# Stepwise mutation of a minibinder against a Burkholderia Lar family protein

A tryptophan on a helix is the most distinctive residue of this site on the target, a Lar family restriction alleviation protein from Burkholderia. The site also takes in nonpolar helix and strand surfaces and a charged patch of glutamates and arginines. All structures and binding effects here are computed predictions, not laboratory measurements.

Target sequence: MTHHTNDARACAHLGPCPFCGMKARLFPMWTNGFSVSCLHCEAEGPMRQTEPEAIEAWNRRANLPPQKLDTPLTLVLPYPISANRYWKSFNLGKRIMTAPSSEAKAYKQQVGWLLRAAGVREAIKGRVQVDIVLYAKRPQDWQKRMREFGAHWDDTVQRIDLDNARKCLYDSLKEIAFEDDFWIWKDSGEVAEPDAHGARVVVTITPIVVEQPQAAMFA

Starting binder, 69 residues: MDKKLFEFIMEIIEKNPGLPYEQVKEKLQEFYEKYTGGGDVDFSEEEKNFFPIFLLNLPVFIKRFREFR

Predicted structure:
Amino acid sequence: MTHHTNDARACAHLGPCPFCGMKARLFPMWTNGFSVSCLHCEAEGPMRQTEPEAIEAWNRRANLPPQKLDTPLTLVLPYPISANRYWKSFNLGKRIMTAPSSEAKAYKQQVGWLLRAAGVREAIKGRVQVDIVLYAKRPQDWQKRMREFGAHWDDTVQRIDLDNARKCLYDSLKEIAFEDDFWIWKDSGEVAEPDAHGARVVVTITPIVVEQPQAAMFA
Amino acid sequence: MDKKLFEFIMEIIEKNPGLPYEQVKEKLQEFYEKYTGGGDVDFSEEEKNFFPIFLLNLPVFIKRFREFR
């Protein structure tokens, strides 16, 4: 028996979760109000005093239009983590396995939330261009370094390198923003001077249009 | 955590449908500074690091939200 039978009325009127796309359910709250929560990721909508108000508030967010997939998508993402911190190895007796660390899982979750907030519902299909601009954290003594080194003060800033940034980013973006690394037809990477906006990486994902469709698409 | 912060941010956007995005950004910065400095909400280090990133994307999020209206 499905979980929908006793809540069919409420579920039929509830839009999908804006974070993960799964089903949500209306719950009474201990304060005599109501809110809607996602059954999968536990996102919680605003509490309201009545069921219709809580449902309406949830559905307003659930009905955001999808991002158009034929235009460039530019997002600011959290500073990438190094490969040493991204992957963990563990021994299963007969073999060594690698898996994302808890830090990597949190990073991927944050990336996923930002993409869904921007309206991304499905990965771009086909060729993509991926351009990144990496901003390291500006050190507290940056003005002293600028006085001492001039324009070269940035040479003193510790940061992950572009290769490490790409490994983290592509693993976090694949299957969400684009299908797979195979489809990255062009990419670029740049290290930018740190600034007041903090450590981050700016990513632009651009679909690459091919004038002739693939032959398999005409069957 | 991230889910609670996101829902609060979306509520501010909904309550201020006519404000330019720079003014919405100011309201969100006031909220963030109040909660990180005042101690009313116990944000984790991950949430504190995430909020500035979310704000930098705010023009994209507001444009999408207002296109829905």

The binder's first helix initially lies against target Phe19, Arg48, Arg60 and Arg61. Its third helix covers the target strand around Val76 and the helix bearing Trp113, Leu114 and Ala118. Each step mutates the incumbent, the best design so far, and is judged against it.

1. F65Y adds a hydroxyl to binder Phe65, which rests against target Leu64 from the third helix. Predicted binding is essentially unchanged, and the starting design stays. Tyrosine keeps the same contact, suggesting that the ring does the packing and the hydroxyl adds little.

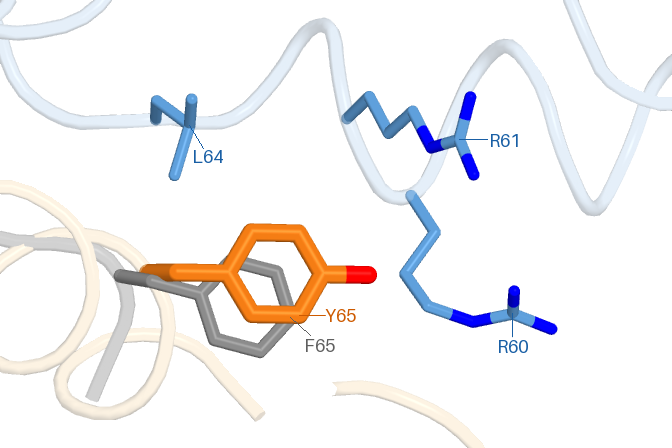
F65Y is shown near target Arg60, Arg61 and Leu64, with the old side chain gray, the new one orange and target residues blue. In every panel, a dashed line is a polar contact in that particular model; the discussion ignores those that don't recur across predictions.

2. E14Y replaces a first-helix glutamate that lies against target Arg60 and forms a salt bridge with Arg61. Neither gain nor loss is predicted, so the mutation is dropped. The binder shifts, and the tyrosine meets target Pro46 and Arg61. Aromatic packing may roughly compensate for the missing charge pair.

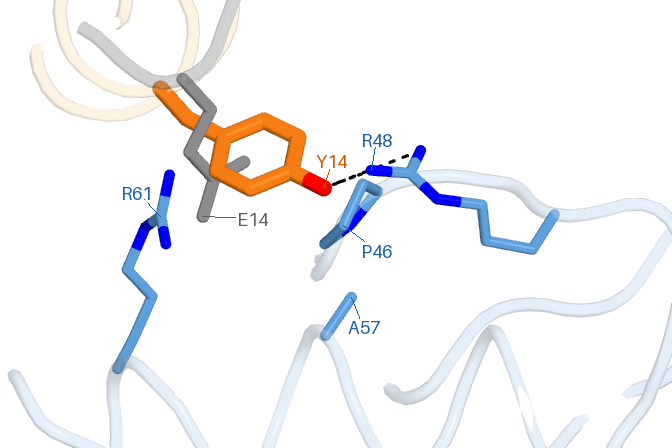
E14Y is shown with target Pro46, Arg48 and Arg61, the old binder overlaid on the new pose.

3. E11W/F68M removes the salt bridge from binder Glu11 to target Arg48 and replaces Phe68, a binder loop residue touching target Pro65. The prediction is level with the incumbent, which remains. In a shifted pose, the tryptophan only grazes target Glu42, the methionine reaches target Phe19, and binder Glu46 approaches the like-charged target Glu103. The new packing and less favorable electrostatics may cancel.

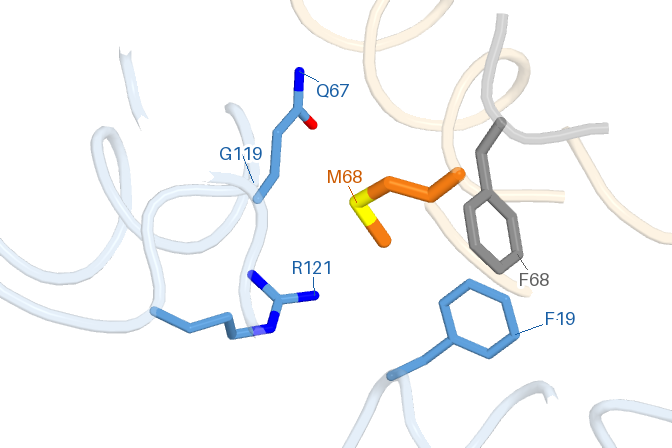
F68M appears with target Phe19, Gln67, Gly119 and Arg121, the old binder superimposed on the new pose.

4. E14W/F68Y alters binder Glu14, the salt-bridge partner of target Arg61, and binder Phe68, the neighbor of target Pro65. The pair makes no appreciable predicted difference and is set aside. The binder moves, bringing the tryptophan against target Pro18, Phe19 and Arg61, and the tyrosine against target Arg61 and Leu64. As in step 2, one set of contacts seems to be traded for another of similar worth.

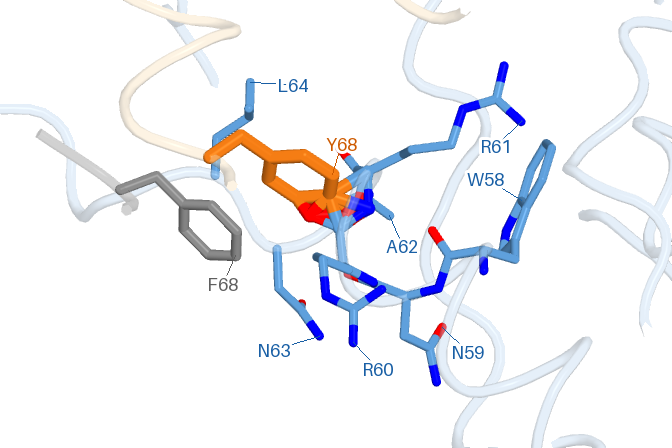
F68Y is drawn beside the target segment from Trp58 to Leu64.

5. V60L lengthens a third-helix valine that sits against target Ala118. Predicted binding holds steady, and valine is retained. Leucine makes only glancing contact with target Thr74, Leu75 and Ala118, so its extra carbon apparently brings no closer fit.

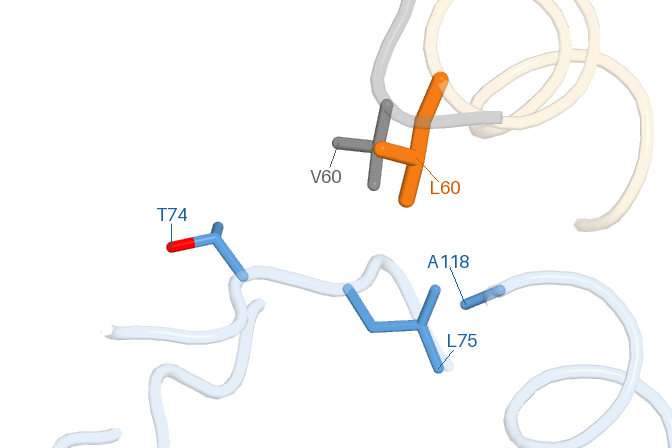
V60L is shown with target Thr74, Leu75 and Ala118.

6. K3L/E14K replaces binder Lys3, which skims target Trp113, and reverses the charge of binder Glu14 opposite target Arg61. The predicted effect is neutral, and neither mutation is kept. With the binder repositioned, the leucine lies against Trp113 and the new lysine pairs with target Glu42. This patch offers both charges, which may explain why the reversal is tolerated.

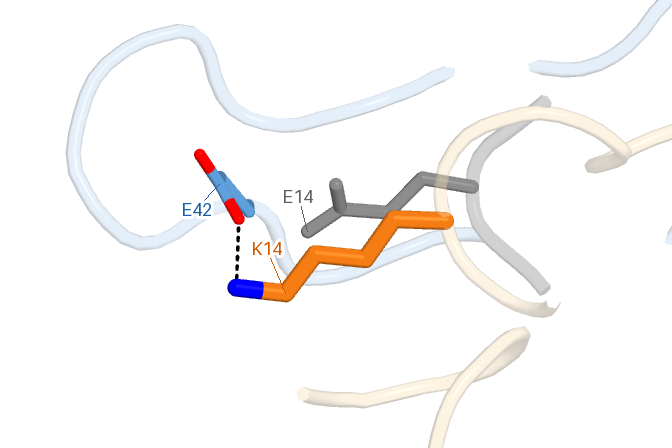
E14K is shown with target Glu42, the old binder overlaid on the new pose.

7. L56E puts a charge in place of binder Leu56, which contacts target Val76 and His197. No clear change is predicted, and the incumbent stands. The pose shifts, but glutamate keeps both neighbors and hydrogen-bonds to His197. That bond may just offset the cost of drawing a carboxylate out of water.

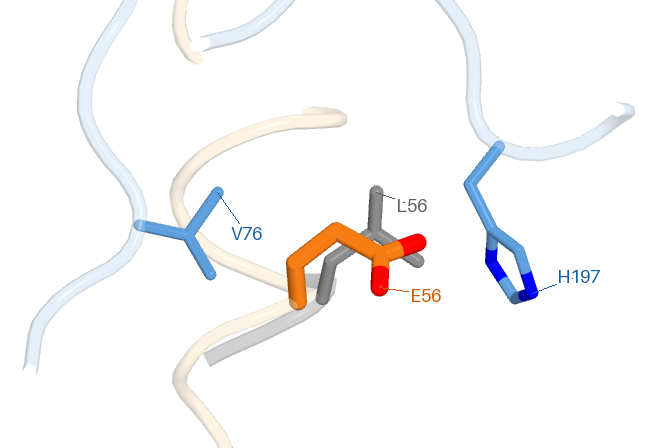
L56E appears beside target Val76 and His197, the old binder superimposed on the new pose.

8. D40G removes the side chain of a binder loop aspartate that has no lasting contact with the target. The variant ties with the incumbent in the prediction and is not adopted. Glycine also stays clear of the target. Elsewhere, binder Lys3 meets target Glu42, binder Lys4 forms a salt bridge with target Glu44, and binder Glu7 touches target Phe19. Why these additions bring no benefit is unclear.

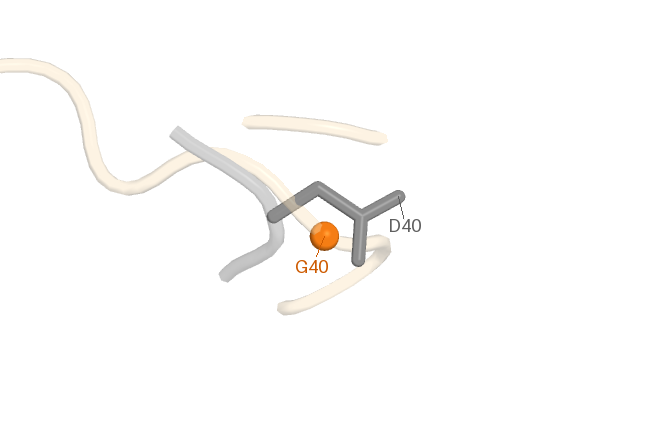
D40G is shown with no target residue near enough to draw.

9. I53R/F65I changes binder Ile53, seated against target Val76, Leu77 and Pro78, together with binder Phe65, beside target Leu64. A large predicted loss follows, and the pair is discarded. The binder can no longer be placed reliably, so no new contacts can be assigned. A long, charged arginine on a nonpolar surface is a plausible cause, but removing the ring at binder position 65 could also contribute.

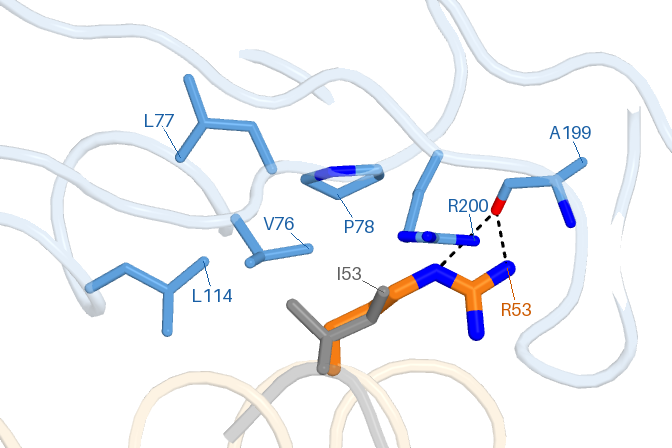
I53R is drawn with target residues including Val76, Leu77, Pro78 and Leu114.

10. D2K reverses the charge of binder Asp2, which brushes target Gln110 and Trp113. The result is a predicted gain, and this variant becomes the incumbent. The lysine settles against Trp113, as do binder Phe50 and Phe54, although binder Glu7 now lies near the like-charged target Glu44. Lysine's hydrocarbon stem and positive tip probably suit the electron-rich indole ring better than a short carboxylate does.

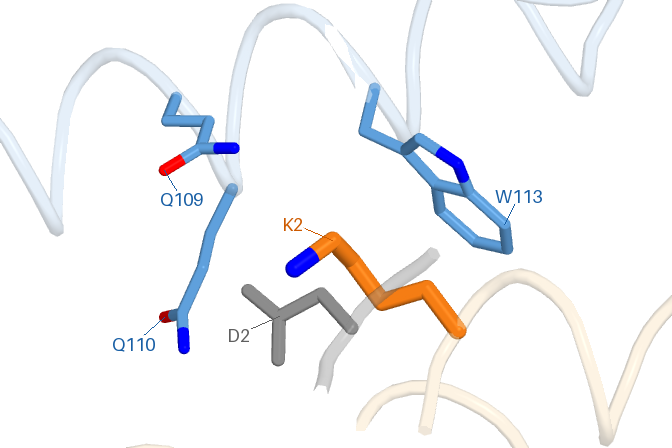
D2K is shown with target Gln109, Gln110 and Trp113.

11. F54Y adds a hydroxyl to binder Phe54, which now touches target Trp113. It yields a predicted gain and is carried forward with D2K. The tyrosine hydrogen-bonds to Trp113 and lies against both it and target Leu114, probably adding a polar anchor without sacrificing aromatic packing. The binder's N-terminus also rearranges: Met1 and Lys3 meet Trp113 as Lys2 and Phe50 leave it, and Lys3 hydrogen-bonds to the backbone of target Cys41. The like-charge approach of binder Glu7 to target Glu44 disappears, which may also help.

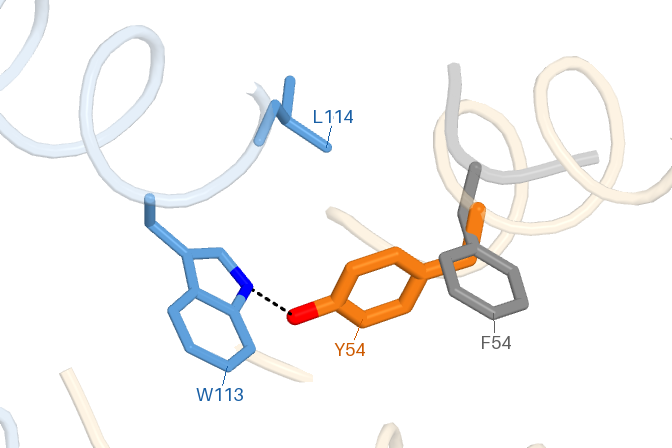
F54Y is shown beside target Trp113 and Leu114.

12. R64Y replaces binder Arg64, which lies over target Ala118 and Gly119, close to the positive charge of target Arg121. The predicted loss is large, so arginine stays. Tyrosine keeps the Ala118 and Gly119 contacts, reaches target Leu64, Pro65 and Gln67, and hydrogen-bonds to the Pro65 backbone, while binder Phe61 also meets Ala118. These local contacts do not explain the loss. Farther away, binder Lys3, Lys4 and Glu7 lose contacts with target Cys41, Glu44 and Gly45, respectively, so accommodating the ring may loosen the other end of the interface.

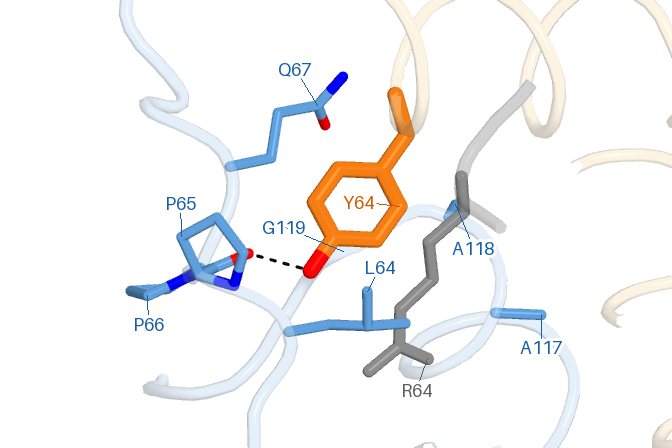
R64Y is drawn with target Leu64 to Gln67 and Ala117 to Gly119.

13. L56V/V60L shortens binder Leu56, next to target Val76 and His197, and lengthens binder Val60, next to target Leu75 and Ala118. The exchange brings a large predicted loss, leaving the incumbent in place. No dependable bound arrangement emerges. V60L alone is neutral in step 5, which casts suspicion on L56V: valine has less reach than leucine or glutamate and is less favorable in a helix. The background has since changed, however, and the combination itself may be responsible.

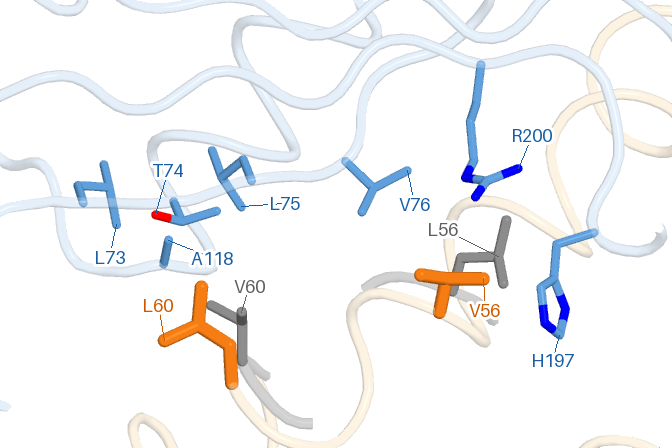
L56V/V60L is shown with target residues including Leu75, Val76, Ala118 and His197.

14. F50M/F61Y changes binder Phe50, against target Pro78, Gln110 and Leu114, and binder Phe61, against target Ala117. Together they give a predicted gain, and both enter the incumbent. Methionine keeps the Gln110 and Leu114 contacts, and tyrosine stays on Ala117. Binder Lys3 gains a backbone-to-backbone hydrogen bond with target Glu42, while binder Met1 leaves target Trp113. A flexible methionine may ease the fit, or tyrosine may suit a partly exposed position, but neither mutation can be credited alone.

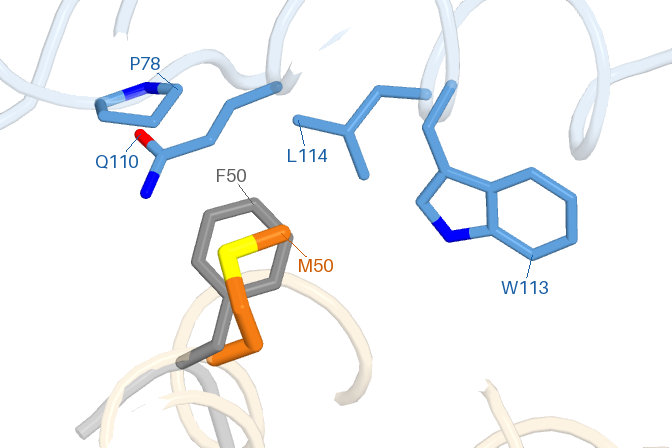
F50M appears with target Pro78, Gln110, Trp113 and Leu114.

15. N49Q extends binder Asn49, a third-helix residue without a persistent target contact. Predicted binding stays about the same, and asparagine is kept. Glutamine finds no steady partner either, which probably accounts for the lack of effect.

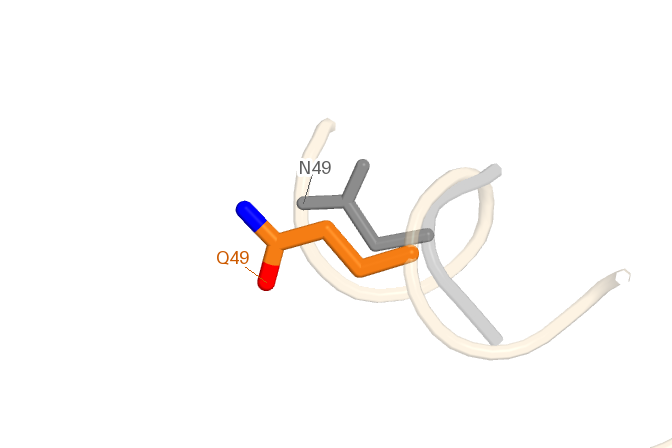
N49Q is shown with no target residue within drawing range.

The best design overall comes from step 14 and carries D2K/F50M/F54Y/F61Y. It shows a large predicted gain over the start, and its interface is modelled with confidence.

Final sequence: MKKKLFEFIMEIIEKNPGLPYEQVKEKLQEFYEKYTGGGDVDFSEEEKNMFPIYLLNLPVYIKRFREFR

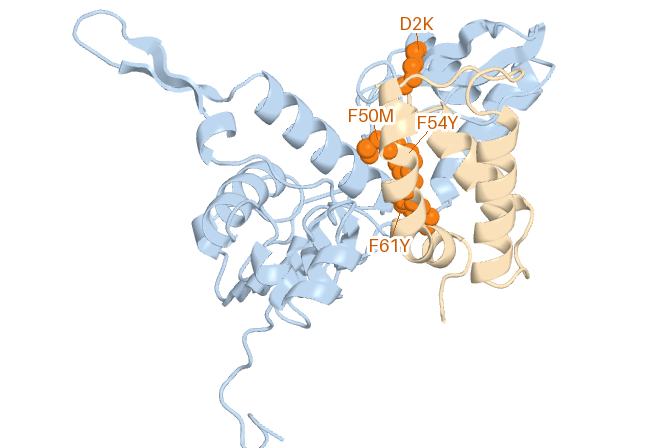
The final complex is shown with the target pale blue, the binder pale orange and the side chains of D2K/F50M/F54Y/F61Y as orange spheres.

The predictions favor a binder that engages target Trp113 and Leu114. The clearest preferences are for tyrosine at binder position 54, offering a ring and a hydrogen bond, and for lysine over aspartate at position 2, although Lys3 is the lysine touching Trp113 in the final model. Binder Met50 and Tyr61 are favored as a pair along the same target helix. At target Val76, the favored design keeps nonpolar binder Ile53 and Leu56, with Asn57 hydrogen-bonding to the target backbone; glutamate is tolerated at position 56. Binder Val60 and Arg64 cover target Ala118, and either phenylalanine or tyrosine at binder position 65 serves against target Leu64.

At the charged patch, the favored design holds binder Lys3 against the backbone of target Cys41 and Glu42. It pairs binder Glu7 and Glu14 with target Arg61, and binder Glu11 with target Arg48, though positions 11 and 14 accept other chemistry in shifted poses. The predictions argue against R64Y and the combinations I53R/F65I and L56V/V60L, and they show no benefit from adding aromatic bulk at binder positions 11 and 14.